User: The target is proteasome subunit beta from Euryarchaeota.

Target sequence: MNDKDRLKGTTTVGVTCKDGIVFATERRASMGNLIAHKVADKIFKIDDHIGATIAGSVSDAQKLMGYISAEVALYRLRNGAPMSVEAAANMTSNILHASRFYPYYVQTLLGGVDEKGPALFSLDPSGGVIKDLMISTGSGSPVAYGVLEDRYNQEMDIEEGTSVVIRAIKAAMERDTYSGNGIKVATITKEEGFKILPDDEVAKKIEELN

Starting binder: MKIFDFFTDDEIIDLINEVIENHGFKPLTEKQKQYIVNVIKDKLGESYYFDSKEENREFLLDFLAYFIKRYQ

In silico complex, binder last:
Amino acid sequence: MNDKDRLKGTTTVGVTCKDGIVFATERRASMGNLIAHKVADKIFKIDDHIGATIAGSVSDAQKLMGYISAEVALYRLRNGAPMSVEAAANMTSNILHASRFYPYYVQTLLGGVDEKGPALFSLDPSGGVIKDLMISTGSGSPVAYGVLEDRYNQEMDIEEGTSVVIRAIKAAMERDTYSGNGIKVATITKEEGFKILPDDEVAKKIEELN
Amino acid sequence: MKIFDFFTDDEIIDLINEVIENHGFKPLTEKQKQYIVNVIKDKLGESYYFDSKEENREFLLDFLAYFIKRYQ
Repeated sequence: MNDKDRLKGTTTVGVTCKDGIVFATERRASMGNLIAHKVADKIFKIDDHIGATIAGSVSDAQKLMGYISAEVALYRLRNGAPMSVEAAANMTSNILHASRFYPYYVQTLLGGVDEKGPALFSLDPSGGVIKDLMISTGSGSPVAYGVLEDRYNQEMDIEEGTSVVIRAIKAAMERDTYSGNGIKVATITKEEGFKILPDDEVAKKIEELN
Repeated sequence: MKIFDFFTDDEIIDLINEVIENHGFKPLTEKQKQYIVNVIKDKLGESYYFDSKEENREFLLDFLAYFIKRYQ
């Protein structure tokens, strides 16, 4: 199994809402010694106001998240203020680009809320950065984008956005060649910061869509 | 799982000591070590990270090596 196949893992979605960011990712069942694919589908807290999703190699994700989290923590210590979401994205890009000849085999979404409002970024292994209102990655992303293009708008609140991302992931899971075992959701708002939704709350929202 | 589902404060202190020794960093006072524990709790404690203690240990070692080098 090569590292490029690891980037084709589960489907991940991020959207900007009026009052924050919603991230969602599917969980995939392990297939023998493929437990590393579960790690590749994680949502990470970077700081109170910044979160990220990482898909790819476990060891590369460990290093990248360690470095980003440390830099963001040091920034707050040194400056007495949180790093902006865009600055965090650019810093992540620099880390990835510095290793472009020995790339981190990861696909990253990074987003959060700062004084400029909600912001969402996609970062590829070479350090390329794309800012967008809605982003999906992974093997089911064409299906997820179909749902997002039909149902998403930027004036949605977090509750509406959560429902839309769950619909997008659910649709992608039904069309994926690899059966998923659940959905993880995280929200980032100015008032509550980074929160991972409890599994039972996500299950209730899934039922409400029918 | 949250990172503090896997580690106590004392275990994080042990990881700090391991990083200092392995990297040849300047010794830290116990007050400085506790400060770093508090930074981890404050910034990473609500995080959804890796599935196993071993994977989260590797993450913390990378975090601590990067952080301590620049903290000093």

Model: All structures and mutation effects discussed here are computed predictions, not measurements.

User: Is F to N at position 67 of the binder bad news for binding?

Model: Yes, very bad news for predicted binding. In the binder's third helix, F67 rests against the target's A70, A73 and L74. With asparagine, no reliable pose emerges, probably because a small polar group cannot cover that nonpolar patch. The starting design stays.

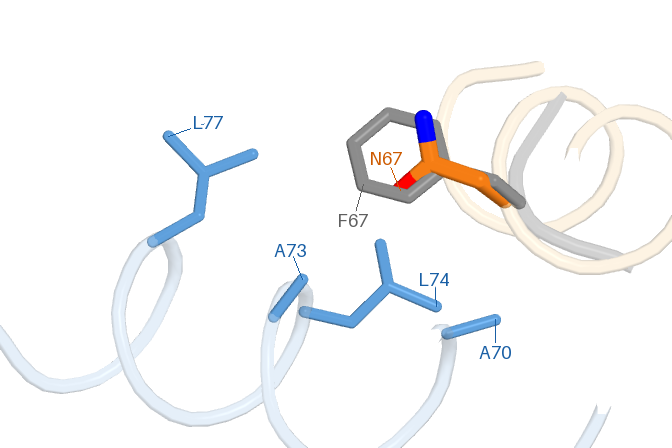
F to N at position 67, laid onto the earlier pose, with the old side chain gray, the new one orange and target A70, A73, L74 and L77 blue. Each close-up shows one of several predicted models, with close polar atoms joined by dashes; the text follows the consensus of the predictions, so the two can differ.

User: Could F to H at position 59, with F to L at position 67, give a tighter hold?

Model: No, the predicted hold is looser. Binder F59 lies against target M65 and G66, further along the helix that F67 touches. The variant has no dependable pose. Both phenylalanines may supply useful nonpolar surface, but their effects cannot be separated here.

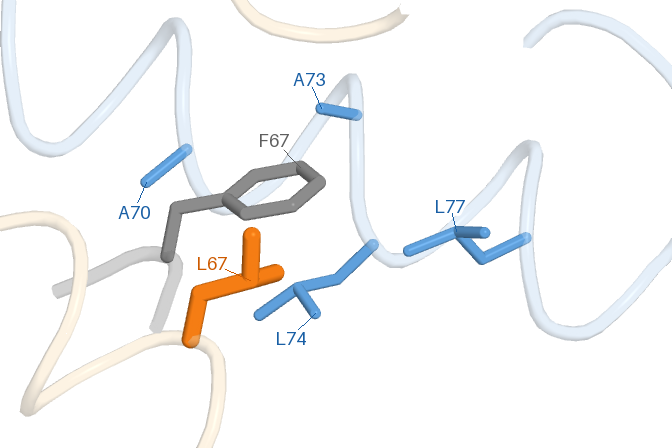
F to L at position 67, near target A70, A73, L74 and L77.

User: Do E to D at position 30 and K to N at position 43 do anything to binding?

Model: Yes, they greatly strengthen predicted binding. Both sit in the binder's second helix, where position 30 makes no lasting target contact either way. Binder K43 forms salt bridges with target D47 and D48 but lies near the positive R76; N43 instead hydrogen bonds to the backbone of target I46.

The pose shifts, bringing binder Y35 and V39 onto target A73 and taking binder Y49 and F50 off target F44. The new fit may explain the gain, though neither mutation is tested alone. Both carry forward in the best design so far.

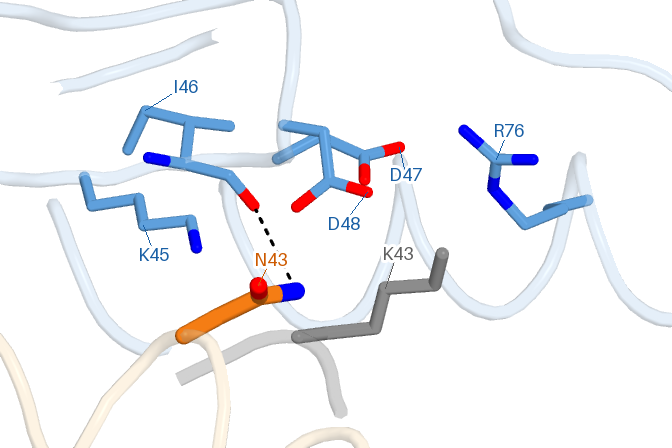
K to N at position 43, near target I46, D47, D48 and R76.

User: Does Y to F at position 48, with F to H at position 59, strengthen or weaken the complex?

Model: It weakens the predicted complex greatly. Binder Y48, in the loop between the second and third helices, now nestles against target F44, Q62 and M65 and hydrogen bonds to the G66 backbone. Lacking the hydroxyl, F48 only grazes target A40 and Q62. Binder H59 makes firmer contact with Q62 than F59 does, so the lost tyrosine anchor is the likelier cause.

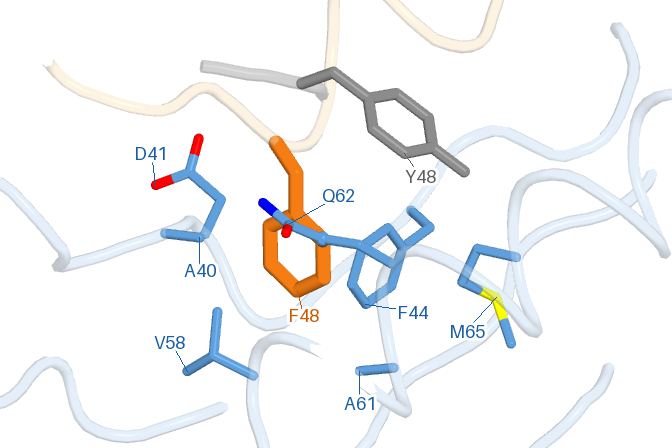
Y to F at position 48, near target A40, F44, Q62 and M65.

User: Would I regret ordering Y to A at position 48 with R to D at position 70?

Model: Probably; predicted binding gets much worse, with no trustworthy pose. Alanine removes the binder's Y48 ring altogether. Binder R70, near the end of the third helix, forms a salt bridge with target E71 and touches L74, and aspartate would set negative charge beside that glutamate. Either mutation could be responsible.

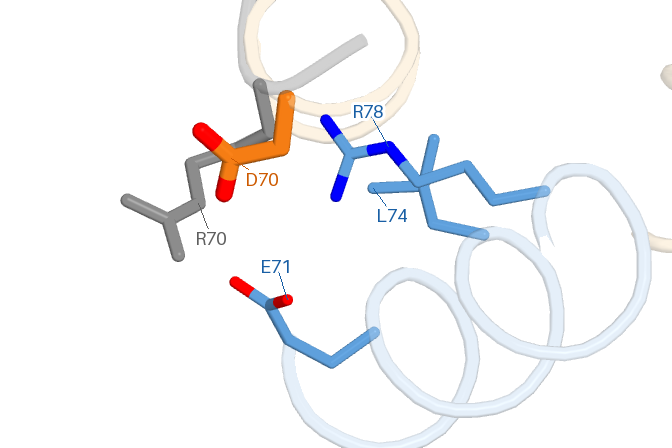
R to D at position 70, laid onto the earlier pose, near target E71, L74 and R78.

User: Is Q to Y at position 32, with L to S at position 44, bad news?

Model: Yes, predicted binding falls sharply. In the binder's second helix, Y32 reaches target L77 where Q32 has no stable contact, while S44 gives up the light touch of L44 on target S69. The pose moves, and binder Y35, E46 and Y48 lose packing. Serine may support the helix less well than leucine, but the contacts leave the cause open.

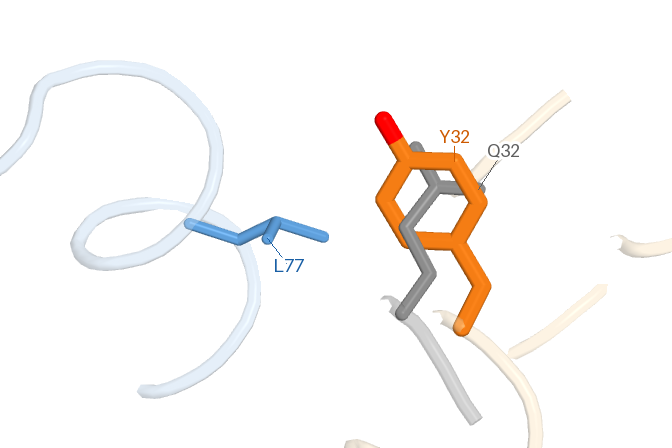
Q to Y at position 32, near target L77.

User: Could Y to H at position 66 tighten the hold?

Model: No, the modelled hold is far looser. Binder Y66, in the third helix, covers target Y67, A70 and E71 and hydrogen bonds to E71. Histidine keeps only the Y67 contact, and the binder shifts, pulling its Y35 and V39 off target A73. This lone mutation suggests that tyrosine's reach and hydroxyl matter.

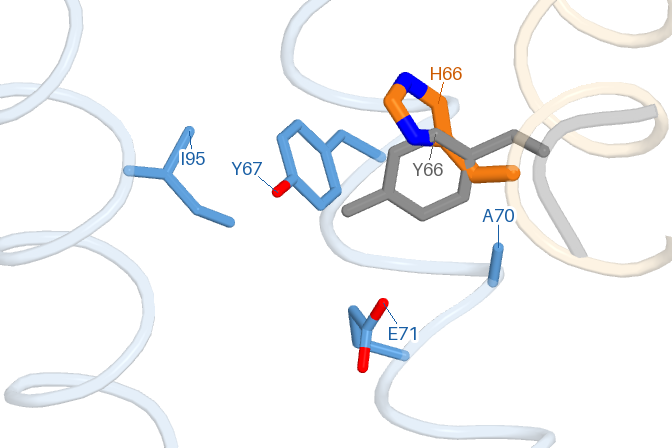
Y to H at position 66, near target Y67, A70 and E71.

User: Do F to W at position 67 and Y to Q at position 71 affect binding at all?

Model: Yes, they weaken predicted binding severely. Binder W67 touches target A70, A73, L74 and L77, just as F67 does. Binder Y71 lies across L74 and L77, whereas Q71 only brushes L74. The pose changes, again separating binder Y35 and V39 from A73. Added bulk at 67, lost leucine coverage at 71, or both may be at fault.

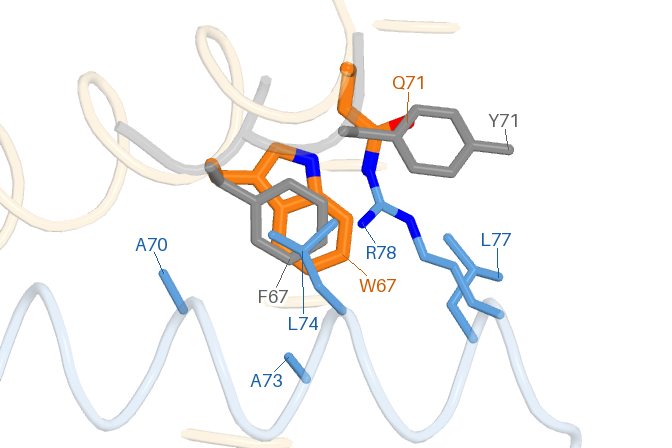
F to W at position 67 and Y to Q at position 71, near target A70, A73, L74 and L77.

User: Does F to Q at position 50, with F to W at position 67, strengthen or weaken the complex?

Model: It weakens it greatly in the prediction. Binder F50 leans on target Q62, a contact glutamine does not sustain, and W67 misses target L77. The binder's E46 and S47 also let go of target K45. Tryptophan at 67 appears in both this step and the previous one, which is suspicious but does not isolate it.

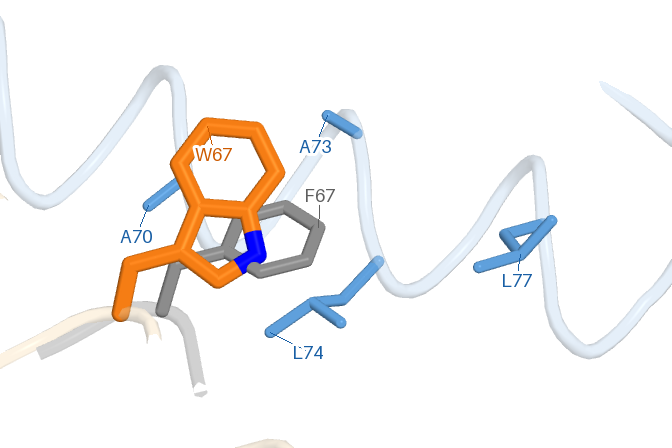
F to W at position 67, near target A70, A73, L74 and L77.

User: Is Y to R at position 71 something I'd regret ordering?

Model: Probably; binding is expected to get worse. Binder R71 still touches target L74 but loses L77, and the pose slips, taking binder Y35 and V39 away from target A73. An aromatic ring seems to suit these leucines better than a flexible, charged chain.

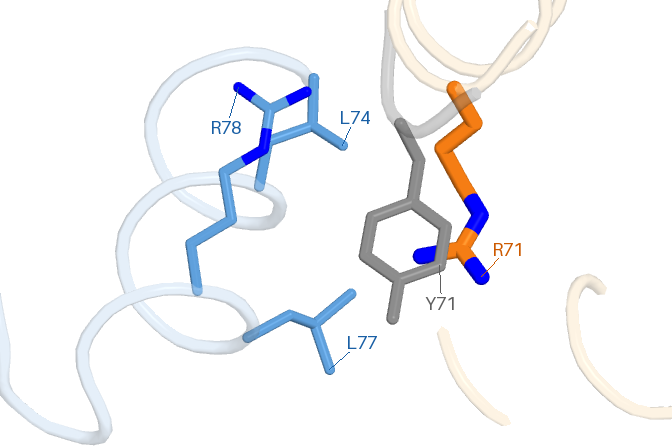
Y to R at position 71, near target L74, L77 and R78.

User: Is S to T at position 47 bad news for binding?

Model: No, it's good news for predicted binding. Binder S47, in the loop, touches target F44 and hydrogen bonds to the K45 backbone. Threonine keeps both and also reaches target I43, F194 and I196. Its extra methyl group probably fits this nonpolar strand surface, outweighing some packing lost elsewhere. T47 joins the best design so far.

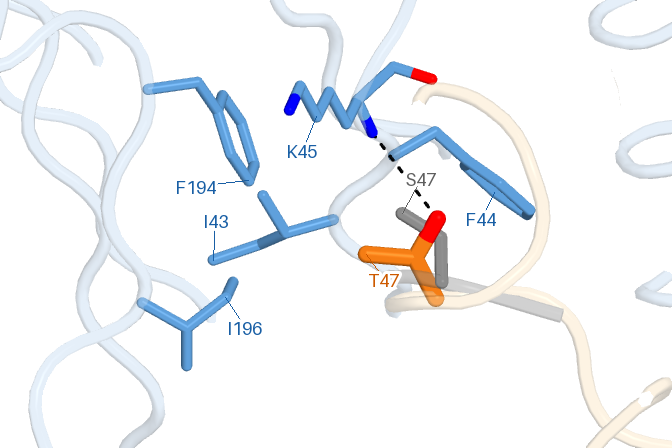
S to T at position 47, near target I43, F44, K45, F194 and I196.

User: Could N to G at position 43, with D to S at position 51, give a tighter hold?

Model: No, a much looser one is predicted. Binder N43 sits against target I46, while glycine merely skims K45. Binder position 51 only grazes target H37 either way, and binder Y48 loses its hydrogen bond to the target M65 backbone. Glycine, which lacks a side chain and tends to destabilize helices, is the likelier culprit.

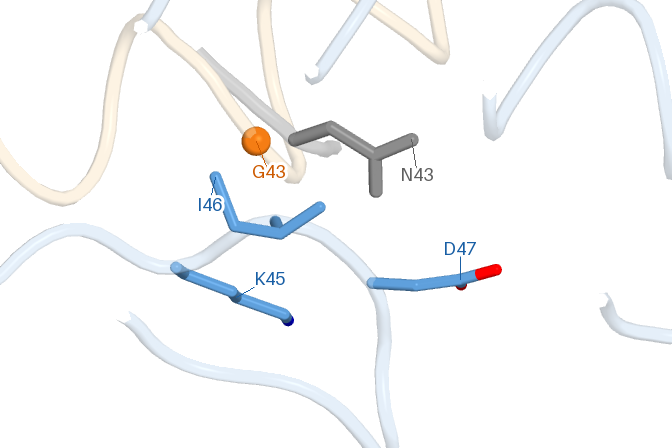
N to G at position 43, near target K45, I46 and D47.

User: Do T to W at position 47 and Y to Q at position 49 do anything to binding?

Model: Yes, they weaken predicted binding a great deal. Binder W47 leaves target I43, F194 and I196 and settles on F44, K45, Q62 and M65, while binder Y48 loses F44 and M65. Binder Q49 trades the tyrosine's contacts with target H37 and Q62 for a hydrogen bond to D41. The bulky tryptophan may crowd out Y48, though glutamine could contribute.

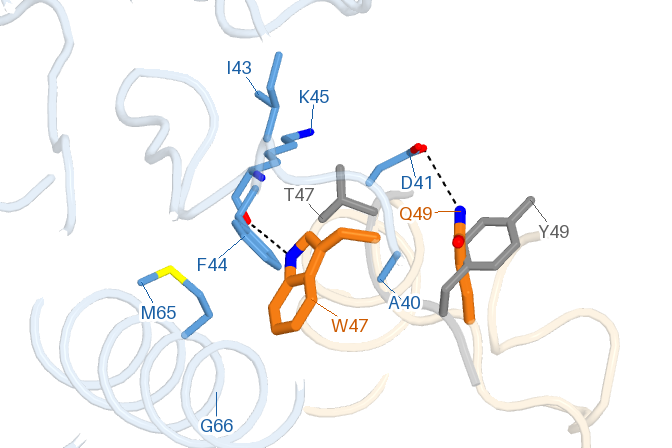
T to W at position 47 and Y to Q at position 49, near target D41, F44, K45 and M65.

User: Does N to R at position 43, with Y to E at position 49, strengthen or weaken the complex?

Model: It strengthens the predicted complex. Binder R43 leaves target I46 to touch A73 and form a salt bridge with D47, despite the nearby positive R76. Binder E49 exchanges contact with target H37 for a salt bridge with K42, keeping its backbone hydrogen bond to Q62. Matching charges plausibly help, though the credit cannot be divided. Both mutations enter the best design so far.

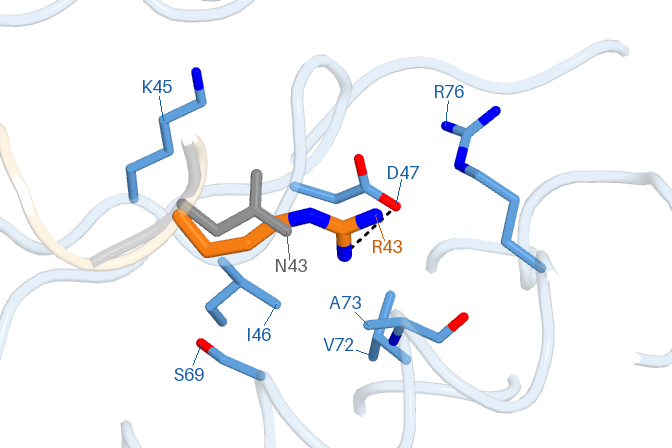
N to R at position 43, near target I46, D47, A73 and R76.

User: Would I regret ordering E to Y at position 49 with F to N at position 59?

Model: Probably; predicted binding is far worse. Binder Y49 replaces the salt bridge to target K42 with a hydrogen bond to the V39 backbone. Binder N59 barely reaches target K63, whereas F59 rests on Q62. Binder Y48 also loses its hydrogen bonds to the target M65 and G66 backbone. Either mutation may unsettle the loop.

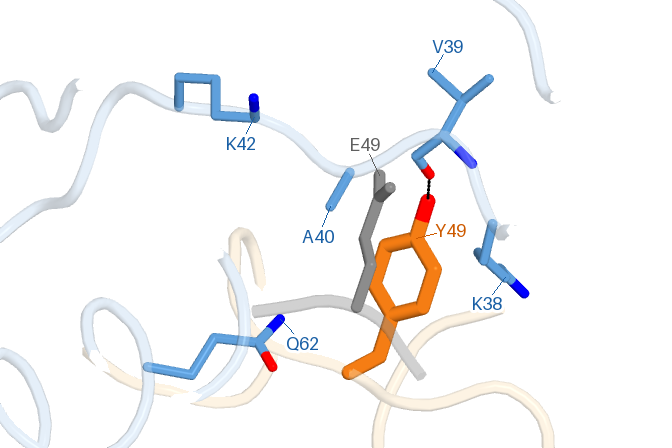
E to Y at position 49, near target V39, K42 and Q62.

User: Which design is best overall, and what does this target want?

Model: The best carries E to D at position 30, K to R at position 43, S to T at position 47 and Y to E at position 49. Its interface is confidently modelled, and it is predicted to bind far better than the start.

Final binder: MKIFDFFTDDEIIDLINEVIENHGFKPLTDKQKQYIVNVIKDRLGETYEFDSKEENREFLLDFLAYFIKRYQ

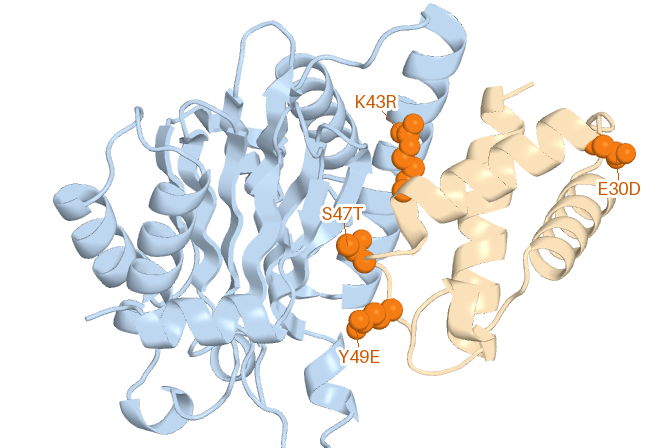
The final complex, with the target pale blue, the binder pale orange and side chains that differ from the start as orange spheres.

The predictions favor aromatic binder residues along the target's helix: F59 on Q62, F63 and F67 around A70, Y66 hydrogen bonding to E71, and Y71 across L74 and L77. Binder Y35 and V39 hold target A73 from the second helix.

In the binder's loop, they favor a compact threonine at 47 against the target's nonpolar strands and a tyrosine at 48 bonding to the target helix's backbone. Opposite charges complete the fit, with binder R43, E49 and R70 facing target D47, K42 and E71.

The clearest things to avoid in the binder are asparagine at 67, histidine at 66 and arginine at 71. On evidence from paired mutations only, the predictions also disfavor glycine at 43, tryptophan at 47 or 67, aspartate at 70, and replacing Y48, F50 or F59.